The site on ribosomal protein uL23 from Pelotomaculum thermopropionicum posed a problem of mixed chemistry. Acidic, basic and hydrophobic side chains lay close together across helix, strand and loop, so a binder had to cover nonpolar surface without stranding the neighbouring charges.

Target sequence: MKDPRDILRKPVVTEKSTSLLQDNKYTFIVDPRANKTEIKEAVEKIFKVKVEKVNTMRVKGRIKRVRNIPGKTPDYKKAIVKLRQGDKIELFEGM

Starting nanobody: EVQLVESGGGLVQPGGSLTLSCAASGFTVSDYLMAWYRQAPGKKRELVAGIYRSGDTEYMDSVKGRFTISRDNAKNSVYLQMNSLRAEDTAVYYCARGKNFLLRSLRSVDSWGQGTLVTVSS

Predicted structure:
């Protein structure tokens, strides 16, 4: 059984992702091989909530230099997850 | 028994560098969300940097580009490399183990170290 913590990698905290909280939408970096069903199940299991909708997008890694040595960050998948009305995740408590 | 022991704090001049270490016992650091928090006198304890189980990292905006969190699984340790230190970085720094993905909530921390003092003054 794939660990839900291997599907959800970290929350995304930006001005855009924070504004989506008004619509009960939460943004995560997820395993690029995960499908929408796996993401939904992982969120529901980890946070004990009901997910209404999952939208995903693949984001290509960026080329960057570390001490003038070129490198590329890995590709990742971003997921925007809409929860059932009345459910919430306290990712940003104290913001 | 879970233990987190911080070391590496001290007095440093502005622009200087320090490396904080957190030696963990009673669990494997790579299985958990690990983080550094700091608390200046009269202020709330705040997240500085975190490293998720996946290896992805997160930093508060004021330390991005200056601080680097890392872990060494062979030594079961987490590190905070602090460069270009400023007076406002003066605080007690705490190593923490998190329950889940909720680094920005102190309620998500299930274990704290005792802290190591970092003082940045000229």
């Amino acid at each position: 059984m794939k660990d839900p913590r291997d599907i959800l990698r970290k929350p995304v905290v930006t001005e855009k992702s924070t504004s989506l909280l008004q619509d009960n939408k939460y943004t995560f970096i997820v395993d690029p091989r995960a499908n929408k069903t796996e993401i939904k199940e992982a969120v529901e299991k980890i946070f004990k909530v009901k997910v209404e909708k999952v939208n995903t997008m693949r984001v290509k890694g960026r080329i960057k230099r570390v001490r003038n040595i070129p490198g590329k960050t890995p590709d990742y998948k971003k997921a925007i997850v809409k929860l059932r009305q009345g459910d919430k995740i306290e990712l940003f408590e104290g913001m | 028994e879970v233990q987190l022991v911080e070391s590496g704090g001290g007095l440093v001049q502005p622009g200087g560098s320090l490396t904080l270490s957190c030696a963990a016992s009673g669990f494997t650091v790579s299985d958990y969300l690990m983080a550094w928090y700091r608390q200046a006198p009269g202020k709330k304890r705040e997240l500085v940097a975190g490293i998720y189980r996946s290896g992805d990292t997160e930093y508060m905006d004021s330390v991005k580009g200056r601080f680097t969190i890392s872990r060494d699984n062979a030594k079961n340790s987490v590190y905070l490399q602090m460069n270009s230190l400023r007076a406002e970085d003066t605080a007690v720094y705490y190593c923490a183990r998190g329950k889940n993905f909720l680094l920005r909530s102190l309620r998500s921390v299930d274990s704290w170290g005792q802290g190591t003092l970092v003082t940045v003054s000229s």

Residues were numbered sequentially along each chain, without an antibody scheme. Initially, the binder's CDR2 loop faced the target from Asp3 to Pro11, while CDR3 reached target residues including Ile46, Phe47, Glu90 and Leu91. Each step made one mutation in the reference, the best binder so far. All structures and binding changes were computational predictions, not measurements.

## Step 1: Glu58

Glutamate 58, in CDR2, only grazed target Pro11 and Val13 and was mutated to leucine. The predicted effect on binding was negative. The variant could not be placed reliably on the target, leaving no contacts to explain the decline.

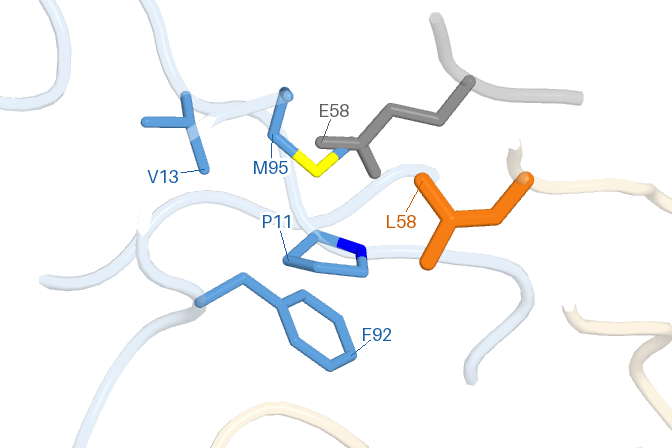
Glutamate 58 to leucine, with the old side chain in gray, the new in orange, and target Pro11, Val13, Phe92 and Met95 in blue. Here and below, any dashes link polar atoms that lie close in one sampled model; only those that persist from model to model count as bonds in the text.

## Step 2: Asp56

Aspartate 56, which rested against target Lys10, was mutated to isoleucine. The computed effect on binding was detrimental, and no dependable complex emerged. An acid probably suited this basic strand better than a branched hydrocarbon.

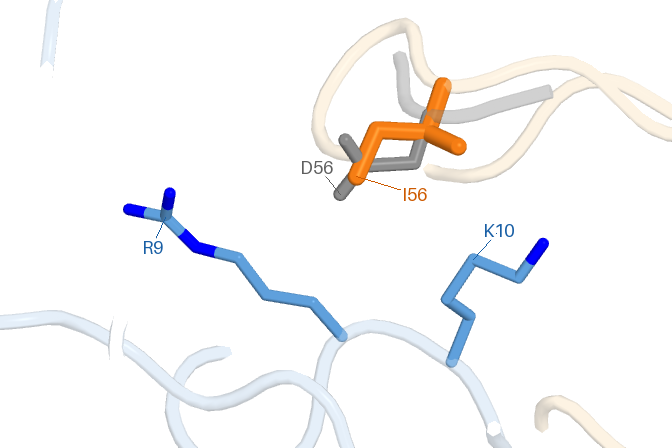
Aspartate 56 to isoleucine, with target Arg9 and Lys10.

## Step 3: Tyr52

Tyrosine 52 of CDR2 lay against target Lys10 and Pro11. Placed in the reference, its mutation to tryptophan shifted predicted binding unfavorably. The binding geometry became uncertain, perhaps because the larger ring fitted poorly.

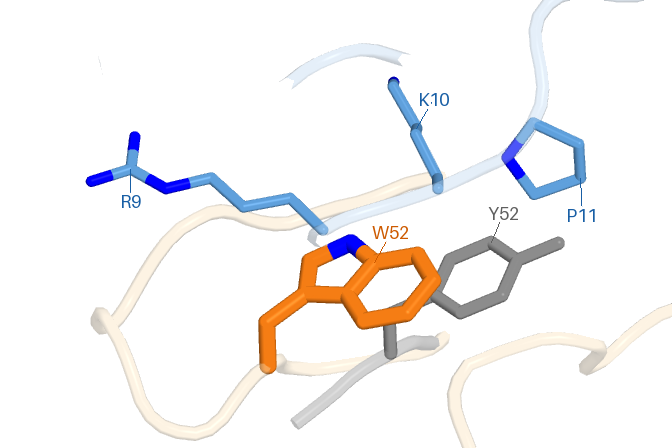
Tyrosine 52 to tryptophan, with target Arg9, Lys10 and Pro11.

## Step 4: Arg104

Arginine 104, in CDR3, brushed target Val13, Leu91 and Glu93. Following its mutation to leucine, the binder was predicted to bind far more tightly and became the reference.

The leucine only skimmed target Leu91, but the binder repositioned. Its Arg53 and Ser54 gained hydrogen bonds to the target backbone at Arg5 and Arg9, respectively, and its Asp56 reached target Arg9, while its Phe101 left target Leu8 and Arg9. Removing a charge beside nonpolar residues may have let the whole interface settle.

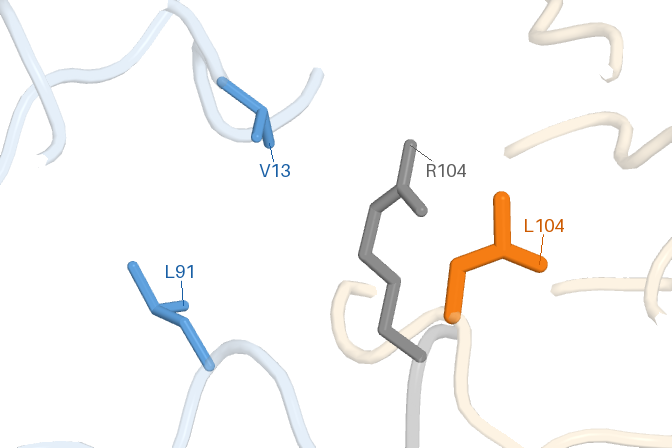
Arginine 104 to leucine, with target Val13 and Leu91.

## Step 5: Leu103

Leucine 103, which contacted target Leu91, was mutated to isoleucine. Predicted affinity improved on the reference, and the mutation was kept. Isoleucine touched target Phe47 as well as Leu91, suggesting that branching nearer the backbone suited this hydrophobic patch.

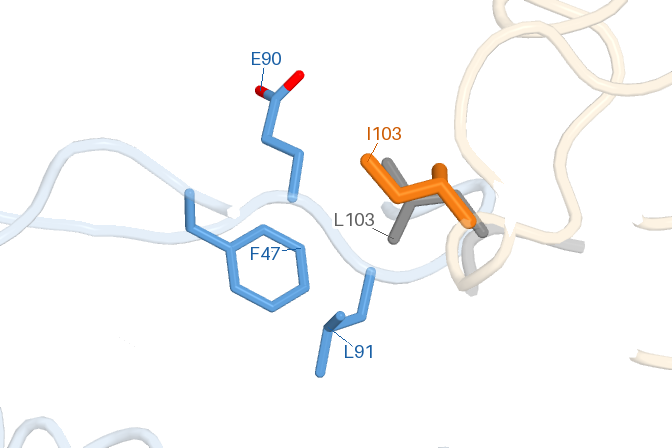
Leucine 103 to isoleucine, with target Phe47, Glu90 and Leu91.

## Step 6: Leu104

Leucine 104, now lightly touching target Leu91 and Phe92, was mutated to histidine. The modelled effect on binding was strongly negative. Histidine packed against target Phe92 and binder Phe101 gained contacts, but CDR2 lost its hydrogen bond to target Arg5, some packing on Arg9 and a salt bridge to Lys10. Like arginine, the polar ring seemed to disturb the seating of the other loop.

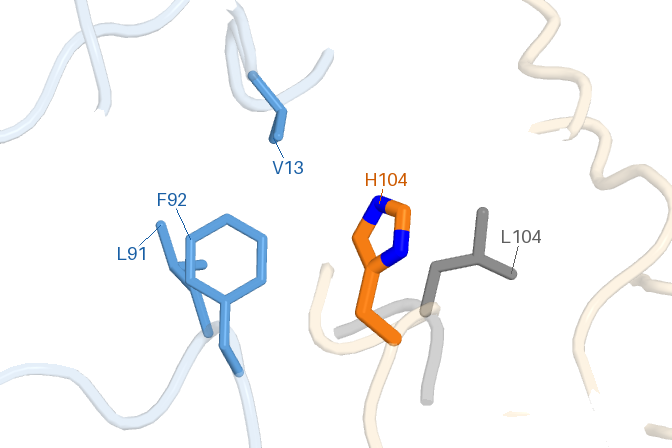
Leucine 104 to histidine, with target Val13, Leu91 and Phe92.

## Step 7: Tyr52

Tyrosine 52, still against target Lys10 and Pro11, was mutated to lysine. The predicted effect was severely detrimental, with no trustworthy placement of the binder. The basic target strand plausibly repelled the added positive charge.

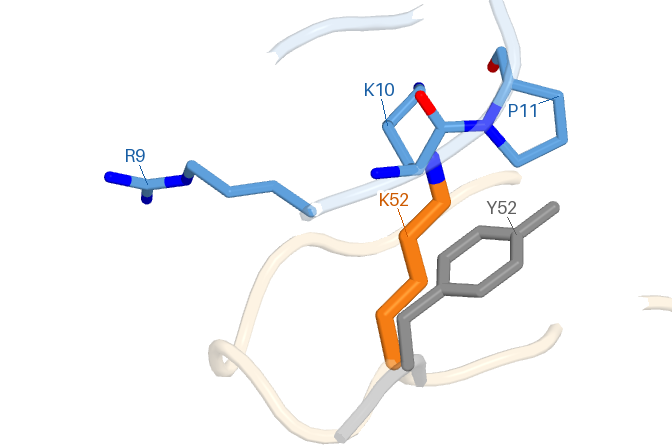
Tyrosine 52 to lysine, overlaid on the reference pose, with target Arg9, Lys10 and Pro11.

## Step 8: Leu102

Leucine 102 of CDR3 packed against target Leu8 and Phe47. Introduced into the reference, its mutation to serine shifted computed binding very unfavorably. The binder moved, and serine hydrogen-bonded to the backbone of target Leu91, with which binder Ile103 lost contact. The new bond apparently could not replace the lost hydrophobic packing.

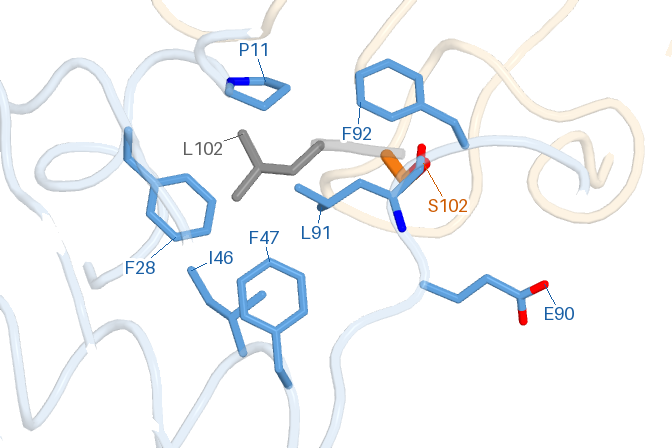
Leucine 102 to serine, with target residues including Ile46, Phe47 and Leu91.

## Step 9: Tyr52

Tyrosine 52, the partner of target Lys10 and Pro11, was mutated to isoleucine. The binder was then expected to bind far less tightly. No reliable pose was found, suggesting that hydrophobicity alone could not substitute for the flat phenolic ring.

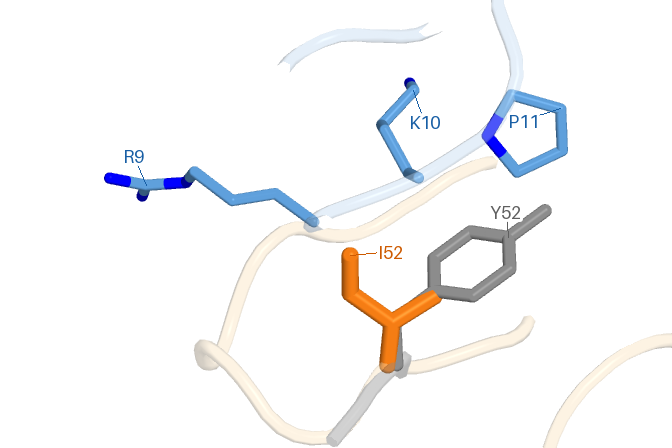
Tyrosine 52 to isoleucine, overlaid on the reference pose, with target Arg9, Lys10 and Pro11.

## Step 10: Arg53

Arginine 53 formed salt bridges with target Asp3 and Asp6 and, despite their like charges, packed against target Arg5 and hydrogen-bonded to its backbone. On mutation to lysine, predicted affinity declined from the reference. Of those contacts only the Asp6 bridge survived, although CDR3 gained others. Arginine's broad guanidinium group probably served more partners than a single amine could.

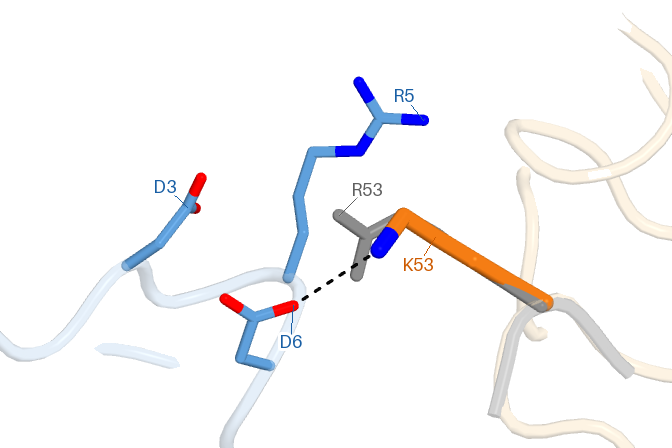
Arginine 53 to lysine, with target Asp3, Arg5 and Asp6.

## Step 11: Leu106

Leucine 106 of CDR3, whose backbone hydrogen-bonded to target Glu93, was mutated to isoleucine. The predicted effect on binding was neutral, and leucine stayed. The bond persisted, presumably because it depended little on the side chain.

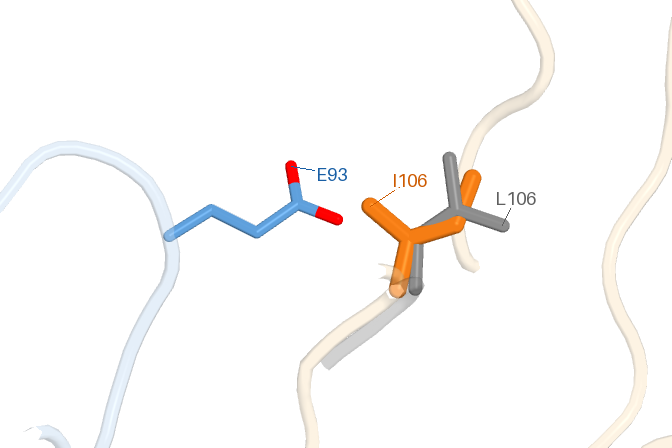
Leucine 106 to isoleucine, with target Glu93.

## Step 12: Asp31

Aspartate 31, in CDR1, had no consistent contact with the target and was mutated to serine. The computed effect was neutral, so the reference stood. Serine also found no lasting partner, as befitted a position outside the interface.

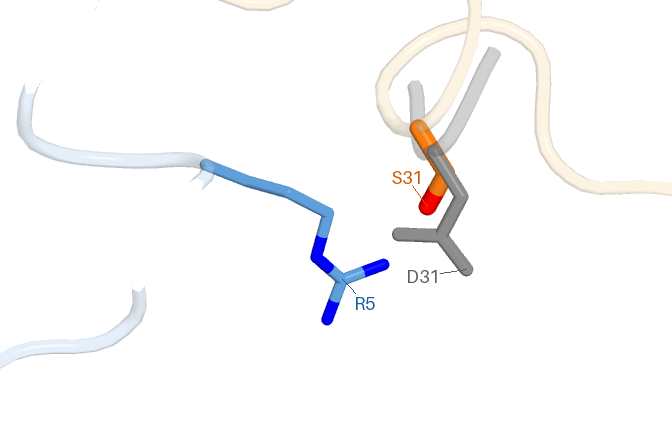
Aspartate 31 to serine, with target Arg5.

## Step 13: Ser105

Serine 105 of CDR3 lay against target Phe92 and Glu93. Placed in the reference, its mutation to leucine shifted predicted binding favorably and was carried forward. Leucine spanned the target loop from Glu90 to Glu93. Binder Leu102 also reached target Ile46, and binder Leu104 formed a backbone-to-backbone hydrogen bond with target Leu91. The larger side chain likely held the two loops closer together.

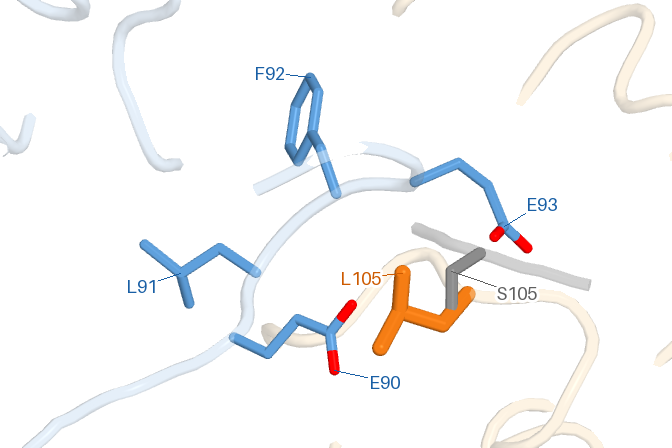
Serine 105 to leucine, with target Glu90, Leu91, Phe92 and Glu93.

## Step 14: Phe101

Phenylalanine 101 of CDR3 touched target Arg5 and Ile46. Following its mutation to proline, the binder was predicted to bind about as tightly as the reference, which was retained. Proline kept both contacts. Elsewhere, a salt bridge to target Asp3 and a hydrogen bond to target Ile46 appeared, perhaps offsetting hydrogen bonds lost at target Arg5 and Glu93.

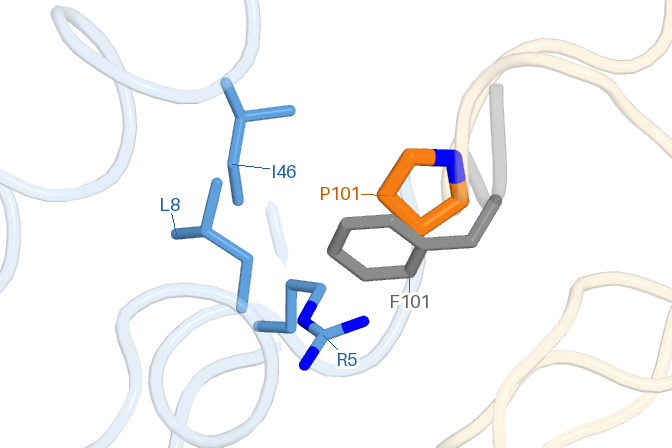
Phenylalanine 101 to proline, with target Arg5, Leu8 and Ile46.

## Step 15: Tyr52

Tyrosine 52, which covered target Lys10 and Pro11, was mutated to arginine. Modelled affinity fell far below that of the reference, and the complex was poorly defined. Although planar like a ring, the guanidinium group probably brought unwelcome charge to a basic strand.

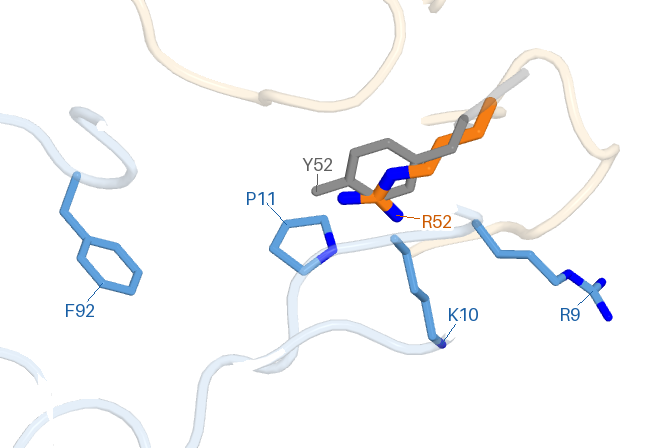
Tyrosine 52 to arginine, with target Arg9, Lys10, Pro11 and Phe92.

## Step 16: Ser54

Serine 54, which touched target Arg9 and hydrogen-bonded to its backbone, was mutated to tryptophan. The predicted effect on binding was strongly negative. Tryptophan bonded instead to the backbone of target Arg5 and packed against Asp6 and Arg9. Binder Asp56 lost its packing and salt bridge with target Arg9, and binder Leu106 its bond to target Glu93. The bulky ring seemed to displace better interactions than it supplied.

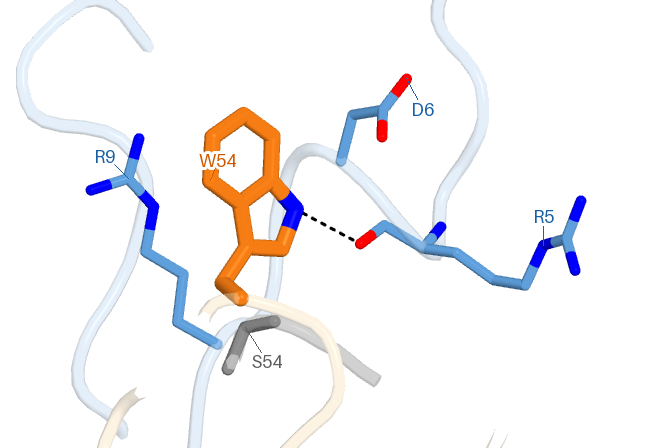
Serine 54 to tryptophan, with target Arg5, Asp6 and Arg9.

## Step 17: Ile103

Isoleucine 103, in contact with target Phe47 and Leu91, was returned to leucine. The computed effect on binding was detrimental. Leucine kept both partners, but binder Leu102 lost target Ile46 and binder Leu104 lost its bond to target Leu91. Isoleucine's advantage may therefore have lain more in shaping CDR3 than in reaching target Phe47.

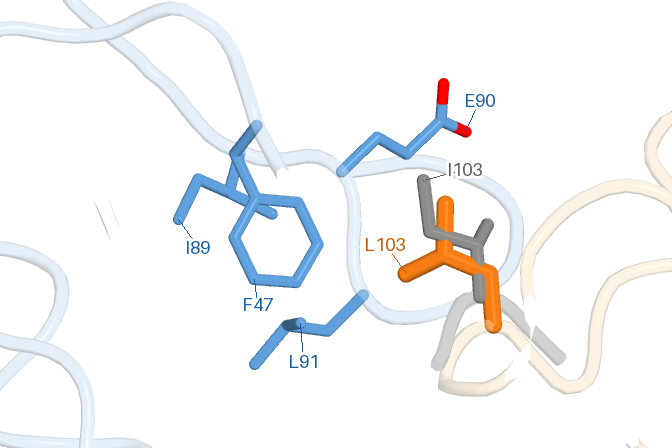
Isoleucine 103 to leucine, with target Phe47, Ile89, Glu90 and Leu91.

## Step 18: Tyr52

Tyrosine 52, resting on target Lys10 and Pro11, was mutated to aspartate. In the reference, this shifted predicted binding very unfavorably and left the binder's position unresolved. Even a charge complementary to the strand apparently could not make up for the ring.

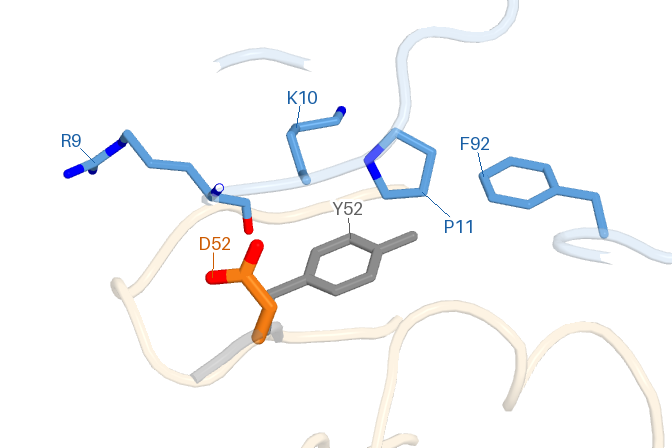
Tyrosine 52 to aspartate, overlaid on the reference pose, with target Arg9, Lys10, Pro11 and Phe92.

## What the predictions favored

The best design, from step 13, combined leucine 103 to isoleucine, arginine 104 to leucine and serine 105 to leucine. Its interface was modelled with confidence, and its predicted binding was far better than at the start.

Final sequence: EVQLVESGGGLVQPGGSLTLSCAASGFTVSDYLMAWYRQAPGKKRELVAGIYRSGDTEYMDSVKGRFTISRDNAKNSVYLQMNSLRAEDTAVYYCARGKNFLILLLRSVDSWGQGTLVTVSS

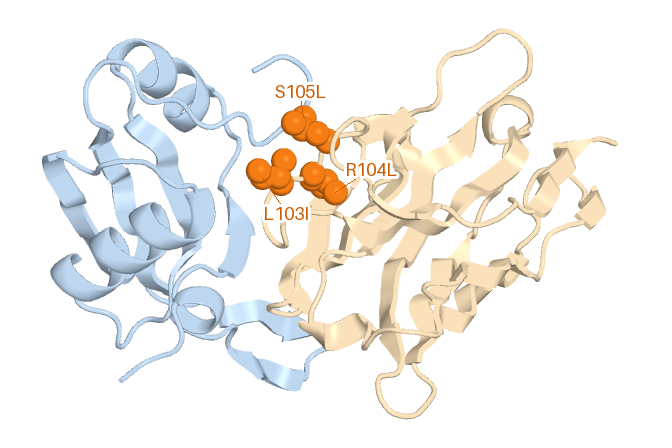
The final complex, with the target in pale blue, the binder in pale orange and side chains differing from the start as orange spheres.

In CDR2, the predictions favored a precise fit to the target's charged segment: tyrosine at 52 against Lys10 and Pro11, arginine at 53 for Asp6 and the Arg5 backbone, a small hydrogen-bonding serine at 54, and acids at 56 and 58 opposite Arg9 and Lys10. In CDR3, they favored aliphatic side chains, with leucine at 102 and isoleucine at 103 around target Phe47, and leucines at 104 and 105 along the target loop containing Leu91. Binder Arg107 paired with target Glu90 but was never varied, while positions 31, 101 and 106 tolerated the replacements tried. The predictions argued against replacing binder Tyr52, adding bulk at 54, trading the CDR2 acids for hydrocarbons, or placing polar side chains at 102 or 104.